Mutating a minibinder against a CheY-like receiver domain

A phenylalanine set between a proline and an aspartate marks a loop on the target, a CheY chemotaxis protein or CheY-like receiver domain from Pseudomonadota. That loop and the neighboring helices form the site for a 69-residue minibinder. All structures and effects on binding described here are computed, and none has been tested by experiment.

Target sequence: MFEGSKILVVEDNYLLAEVVCEFVLDCGMEPIGPASGVETGLVYARQAPLDGALLDINLDDRFCFPICAMLAQRSIPFAFLTGYSHLSLIPQAYRHVPLVAKPFDPDELKGVIHNMLDGRRDGPLVRAASSIARLAAVS

Starting binder sequence: HLSKEEIEITLYQMAYILYHRDNKGEGEFPPYPGDPNSPFYNPETGEFKIKLSERSKESYRRFLRLIDQ

A model of the two together, with the target as the first chain:
């Protein structure tokens, strides 16, 4: 169901970013980026074909929240993958966003990614109807 | 220019992902922040203290060599 999903990874620790991308690949999905900062993350968030995103909150002493705003504008779901020290700084607008602590449990992160992607879609009936509508629009 | 802590969390995360994959999610992995290498790898003997496939052992060793450069 989520095979081939395009997942943006935003993480300023470049070695960990590579490890997260390998994990995304192991889950059968396609990592996009990774992006190491807010500005490079915004480039992907504006224009890349994306199904979801994993965002570190603290990126080189900046917060990821401009990226969140762009993803929300495009209706792309996202989750935080972050350390514990900055949880109180999450704006109220993003307090509903799923959060996984680093270092992550692989099962927990996989479940968060799947739930994030599933919440983007209302289920098989809605997805089938959307596909029919898309075909009709092209025709 | 990663800090020692950034390297340690990354090594832990790499080992955890490899272990989880090789053991199909079964078994316990040592909690963080234990000694990042001591719970699962002995650099003096090259021995792993956790159950990994030979392919995963090679992946971890290659990753270690990249960090040391």

The phenylalanine is target F104. Beside its loop runs a target helix bearing nonpolar L15, L16, V19 and F23 and acidic E18, E22 and D26. In the starting model, the binder's first helix lies along both features, while its second helix reaches target L15 and V19. Each design is made from, and compared with, the best sequence so far, called the parent sequence.

1. Does H20Y sacrifice binding strength? No, predicted strength improves. In the binder's first helix, H20 rests against target P106 and D107 and hydrogen bonds to D107. Tyrosine keeps these contacts and also reaches target F23, while binder I17 gains contact with target E22. The longer aromatic side chain probably helps by covering more nonpolar surface while still offering the aspartate a hydrogen bond donor. H20Y is carried forward.

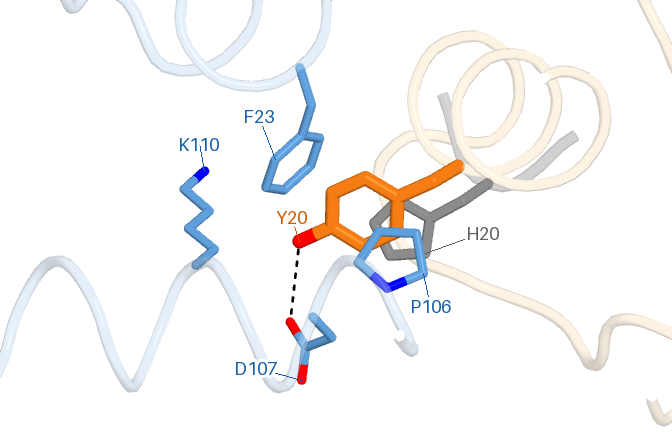
H20Y is shown with target F23, P106, D107 and K110, with the old side chain in gray, the new one in orange and target residues in blue. Each close-up shows one of several predicted models, with close polar atoms joined by dashes; the text goes by what most predictions agree on, which may be fewer bonds.

2. How do Y12E and I17V together alter the interaction with the target? The modeled interaction is diminished. Both positions lie in the binder's first helix. Y12 leans on target P103, whereas glutamate finds no lasting partner. Valine at binder position 17 retains target V19, F23 and F104 but no longer reaches E22. Elsewhere, binder Y16 loses target D105, although binder R21 and L66 gain contact with target D26 and E18, respectively. Reduced nonpolar coverage is a plausible cause, but the cost cannot be assigned to either mutation. Neither is kept.

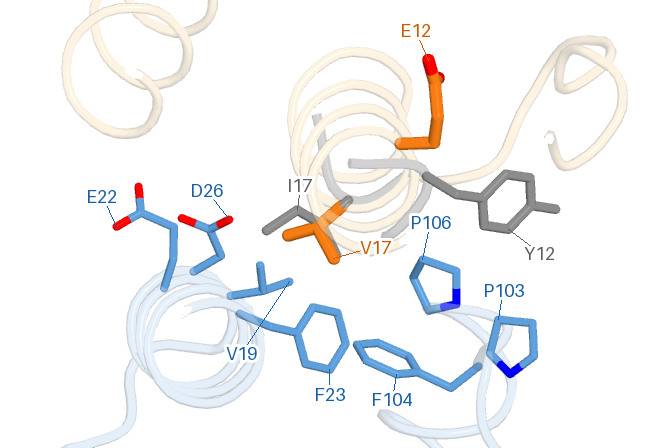
Y12E and I17V are shown with target V19, E22, F23, P103 and F104.

3. Does binding survive M14I intact? No, it is predicted to weaken. Methionine and isoleucine both touch target V19 from this position in the binder's first helix, so the differences lie around them. Binder Q13 loses target V19, and binder I17 and R21 lose their contact and salt bridge, respectively, with target E22. New salt bridges from binder R62 to target E18 and E22 do not make up the difference. Isoleucine branches close to the backbone and may change how the helix settles on the target. The parent sequence keeps M14.

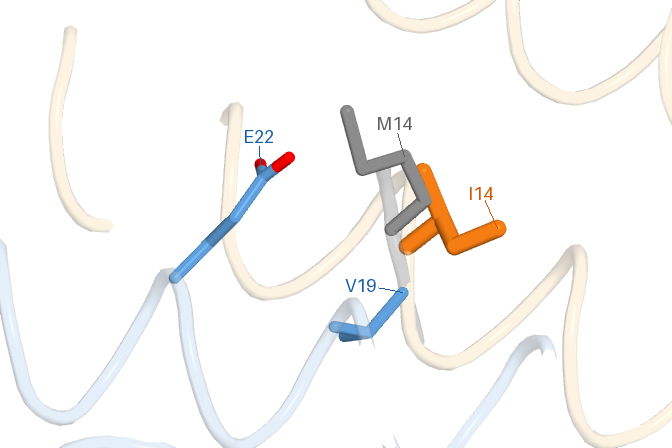
M14I is shown with target V19 and E22.

4. Is the Y12H design worse at binding than the parent sequence? Yes, it is computed to be worse. The binder's tyrosine lies against target P103, but histidine makes no stable contact with the target. Binder Q13 also loses target L16, while binder L66 gains target E18. Aromatic rings often stack well on proline, and the smaller, more polar histidine apparently cannot fill that role here, just as glutamate could not. Y12 stays.

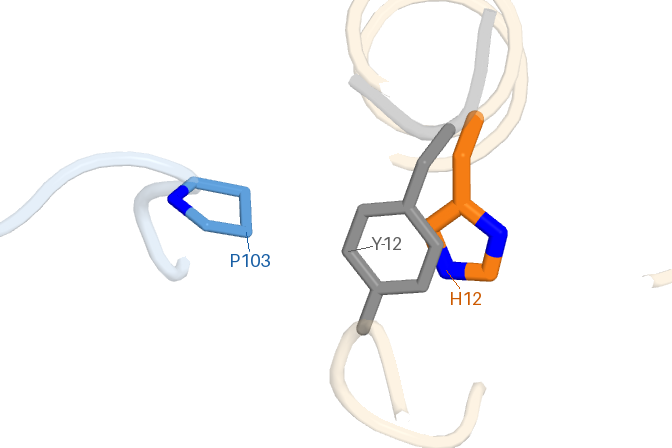
Y12H is shown with target P103.

5. Does Q13M cost the binder any strength? Yes, a great deal of predicted strength is lost. From the middle of the first helix, binder Q13 fits among target L16, V19, P103 and F104 and hydrogen bonds to the backbone of F104. With methionine, the binder cannot be placed reliably on the target, so there are no new contacts to inspect. Methionine is similar in length but has no amide, which suggests that the hydrogen bond matters. The mutation is discarded.

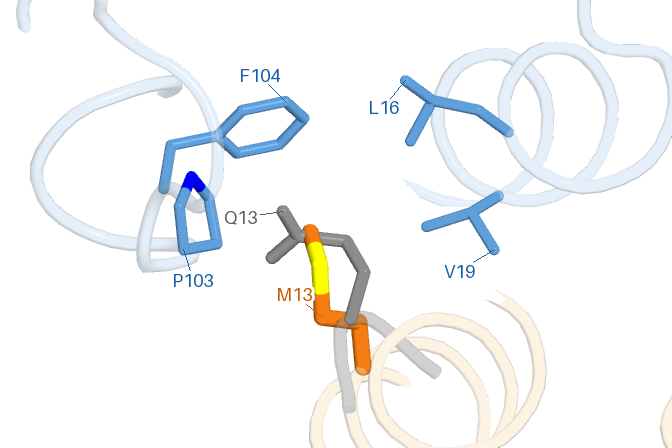
Q13M is shown with target L16, V19, P103 and F104.

6. What does E6P do to the interaction? It greatly diminishes the modeled interaction. Binder E6, early in the first helix, only grazes target N13 in the parent sequence, and proline has no persistent contact. The binder shifts on the target: its L2 leaves target N13 and L15, and its Q13 leaves target V19. Binder E5 now touches target K102 but also approaches the like charges of target E11 and D56. Proline restricts the backbone and lacks an amide hydrogen, so it may distort this end of the helix. E6 is retained.

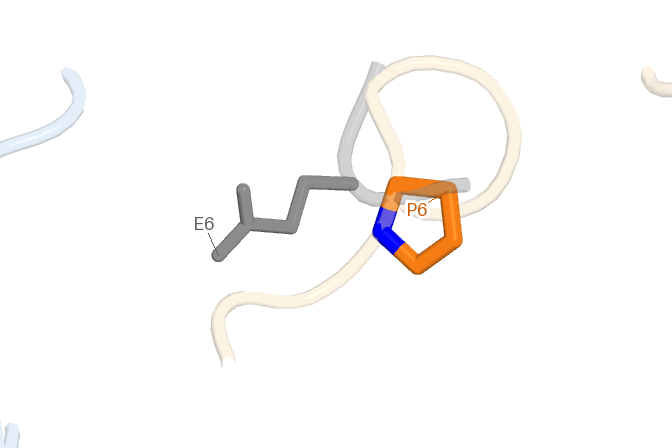
E6P is shown with the old binder laid onto the new pose and no target residue near enough to draw.

7. Does binding come through Y16P intact? No, it is expected to weaken sharply. Binder Y16 sits against target D105 and P106, whereas the proline design yields no trustworthy bound arrangement. The mutation removes a broad aromatic surface and puts a helix breaker inside the binder's first helix. Either effect could explain the result, and this design does not separate them. The parent sequence is unchanged.

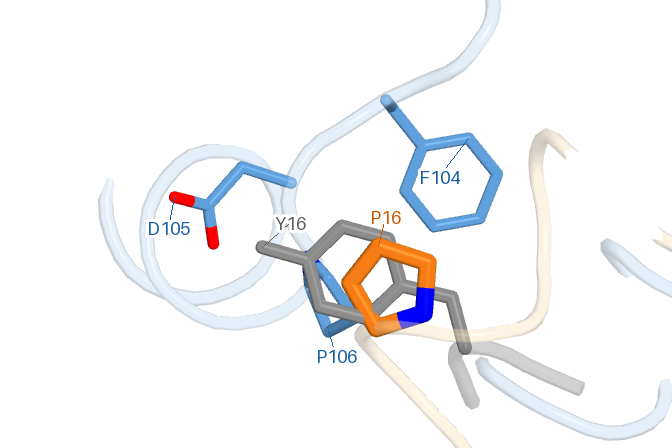
Y16P is shown laid onto the earlier design's pose, with target F104, D105 and P106.

8. Is the S38E design a poorer binder than the parent sequence? No, it is predicted to be better. Position 38 lies in a binder loop, and neither serine nor glutamate holds a contact with the target. The contacts therefore do not explain the gain. S38E joins H20Y in the parent sequence.

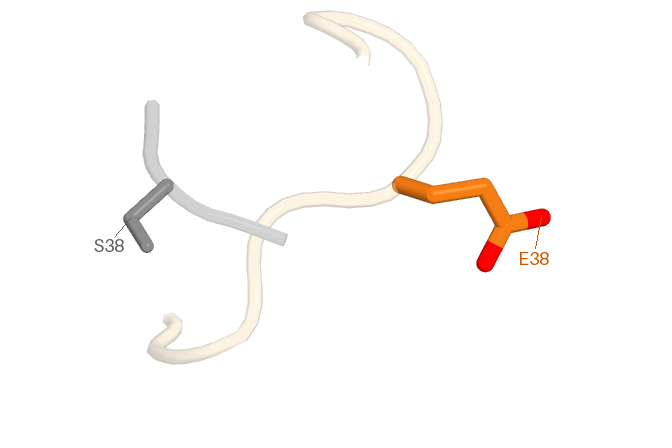
S38E is shown with the old binder laid onto the new pose and no target residue within drawing range.

9. Does combining Y12I with Y20L sacrifice binding strength? Yes, computed strength falls steeply. In the first helix of the parent sequence, Y12 covers target P103, while Y20 meets target F23, P106 and D107 and hydrogen bonds to D107. With both rings replaced by aliphatic side chains, the model gives no dependable placement of the binder. Nonpolar character alone seems insufficient at one or both positions, though the pair does not reveal which. Both mutations are dropped.

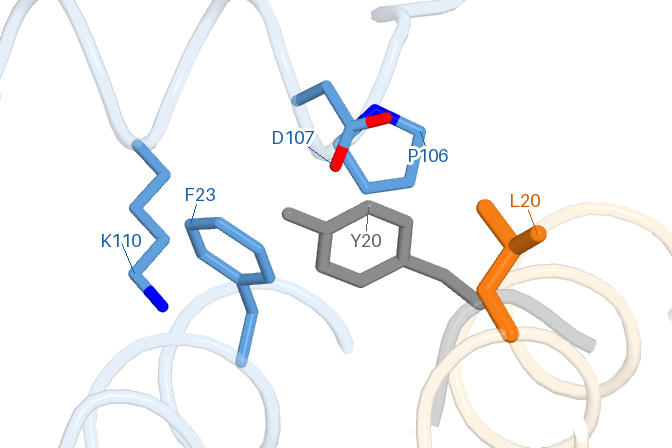
Y20L, from the double mutation, is shown with target F23, P106, D107 and K110.

10. How does Y20L alone alter the interaction? The predicted interaction is greatly diminished. Leucine still touches target P106, but it gives up target F23 and D107, including the hydrogen bond. Binder I17 also loses target E22. This mutation is thus enough to cause a large loss without Y12I. Histidine and tyrosine both offer a ring and a hydrogen bond donor, and leucine's lack of either is a likely reason for its showing. Y20 stays.

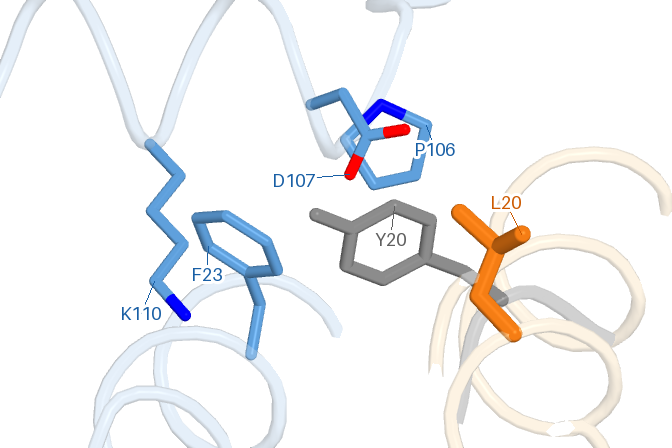
Y20L is shown with target F23, P106, D107 and K110.

11. Does binding survive Q13R intact? No, modeled binding weakens severely. Binder Q13 nestles between target L16 and V19 on one side and P103 and F104 on the other, but the arginine design has no credible bound position. Arginine can donate hydrogen bonds, so that ability alone appears insufficient. It is probably too long, and its charge too costly to bury, to meet the target F104 backbone as glutamine does. The mutation is not kept.

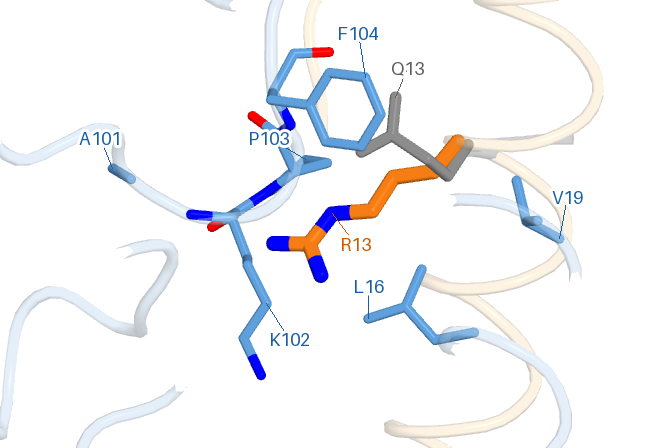
Q13R is shown laid onto the earlier design's pose, with target L16, V19, A101, K102, P103 and F104.

12. Is the design with R21N and Y32H worse at binding than the parent sequence? Yes, it is predicted to be worse. R21, in the binder's first helix, forms salt bridges with target E22 and D26, whereas asparagine only hydrogen bonds to D26. In a binder loop, histidine preserves the contact that Y32 makes with target P103. Binder I17 loses target V19 and E22, and binder Y20 loses target F23, although binder I9 and Y16 gain contacts along the target loop. Removing a long, positive side chain from an acidic patch is a plausible cause, but neither mutation is isolated. Both are discarded.

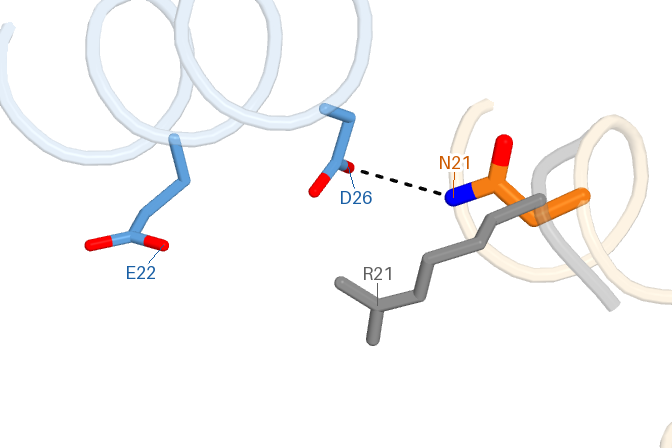
R21N is shown with target E22 and D26.

13. Do T10A and S59R together give up binding strength? No, predicted strength improves. In the binder's first helix, alanine loses the hydrogen bond from T10 to target N13 but stays against target L15 and L16. In the second helix, S59 has no regular target partner, whereas arginine lies along target E22 and forms salt bridges with E18 and E22. Binder F63 also gains target E18. Charge pairing may drive the gain, and alanine's preference for helices may contribute, but their shares are unknown. Both mutations enter the parent sequence.

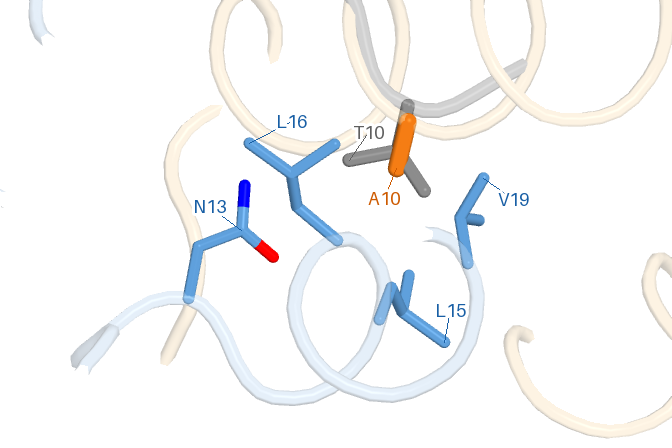
T10A is shown with target N13, L15, L16 and V19.

14. How does E6T change the interaction between binder and target? The computed interaction is diminished. In the current parent sequence, E6 makes a backbone hydrogen bond with target N13 and sits near the like charge of target D12. Threonine removes that apparent repulsion and touches N13, but the hydrogen bond is gone. Threonine, like proline, generally suits helices less well than glutamate, so local backbone shape may matter more here than charge. E6 stays.

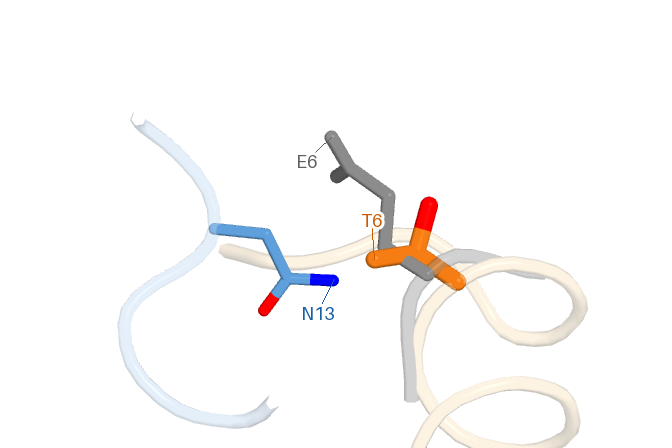
E6T is shown with target N13.

15. Does binding withstand Q13F? No, it is predicted to weaken greatly. Phenylalanine touches target P103 and F104 but loses glutamine's contacts with target L16 and V19 and its hydrogen bond to the F104 backbone. Binder Y12 and Y16 also lose target P103 and D105, respectively, and gains elsewhere, such as binder I7 meeting target L15, do not compensate. Together with methionine and arginine, this result suggests that the position needs both the size and the neutral amide of glutamine. Q13 is retained.

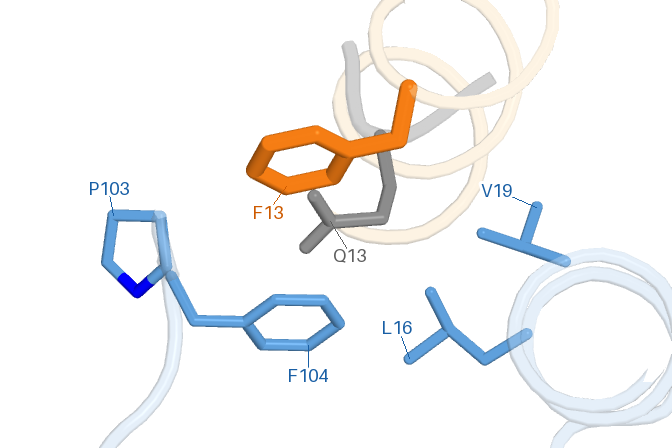
Q13F is shown with target L16, V19, P103 and F104.

16. Is the F63L design worse at binding than the parent sequence? No, it is predicted to be about equivalent. F63, in the binder's second helix, rests on target L15, E18 and V19, and leucine only brushes the same residues. The looser fit has no clear cost, which suggests that this position tolerates a smaller nonpolar side chain. With no improvement, the parent sequence keeps F63.

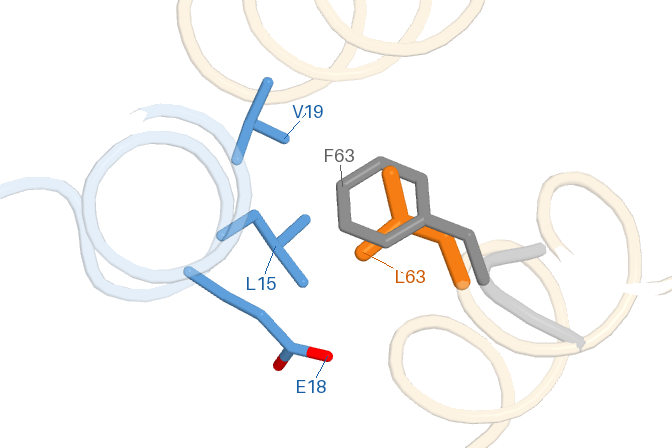
F63L is shown with target L15, E18 and V19.

17. Does pairing Y20G with Y32M sacrifice binding strength? Yes, modeled strength drops. Glycine in the binder's first helix loses all of Y20's contacts with target F23, P106 and D107, and methionine in the binder loop fails to hold Y32's contact with target P103. Lost aromatic coverage probably contributes, though the cost cannot be divided between the mutations. The drop is milder than that of Y20L against an earlier parent sequence, a difference the contacts do not explain. Neither mutation is kept.

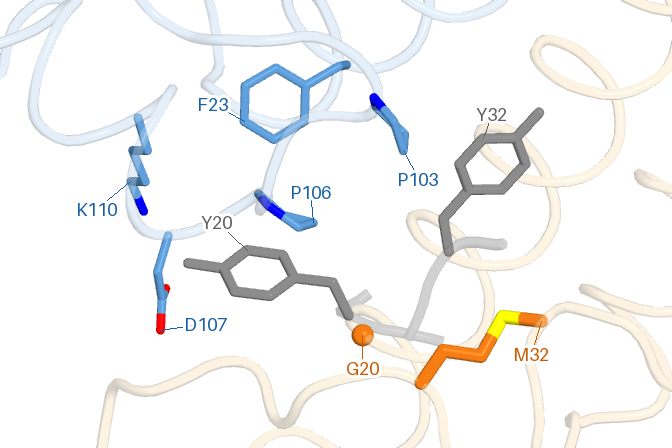
Y20G and Y32M are shown with target F23, P103, P106, D107 and K110.

The best design overall is design 13, which carries T10A, H20Y, S38E and S59R. It is predicted to bind far better than the starting binder, and its interface is modeled with confidence.

Final binder sequence: HLSKEEIEIALYQMAYILYYRDNKGEGEFPPYPGDPNEPFYNPETGEFKIKLSERSKERYRRFLRLIDQ

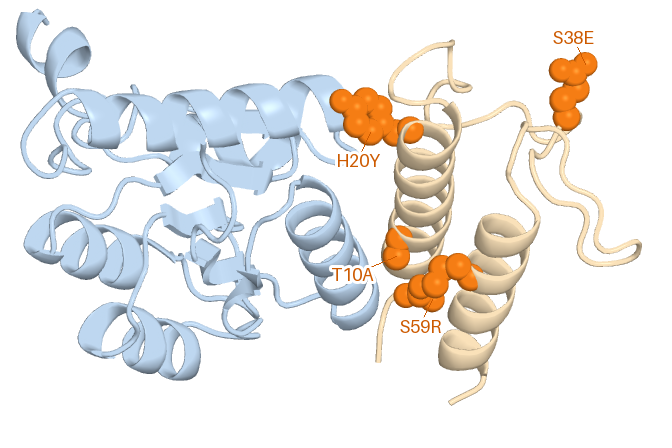
The final complex is shown with the target in pale blue, the binder in pale orange and the side chains changed by T10A, H20Y, S38E and S59R as orange spheres.

The predictions favor a binder helix with glutamine at position 13, where it fits beside target L16 and V19 and hydrogen bonds to the target F104 backbone. Around it they favor tyrosines: binder Y12 and Y32 on target P103, binder Y16 on target D105 and P106, and binder Y20 reaching from target F23 to a hydrogen bond with D107. The evidence for the ring itself is clearest at binder positions 12 and 20.

Along the target helix, the favored design covers V19 with binder M14 and I17 and meets acidic E18, E22 and D26 with binder R21 and R59, although support for I17 and both arginines comes only from paired mutations. Binder position 63 accepts phenylalanine or leucine, and glutamate is preferred to serine at binder position 38 for no visible reason. In the binder, the predictions argue against replacing Q13, shrinking Y12 or Y20, putting isoleucine at position 14 or threonine at position 6, and introducing proline into the first helix.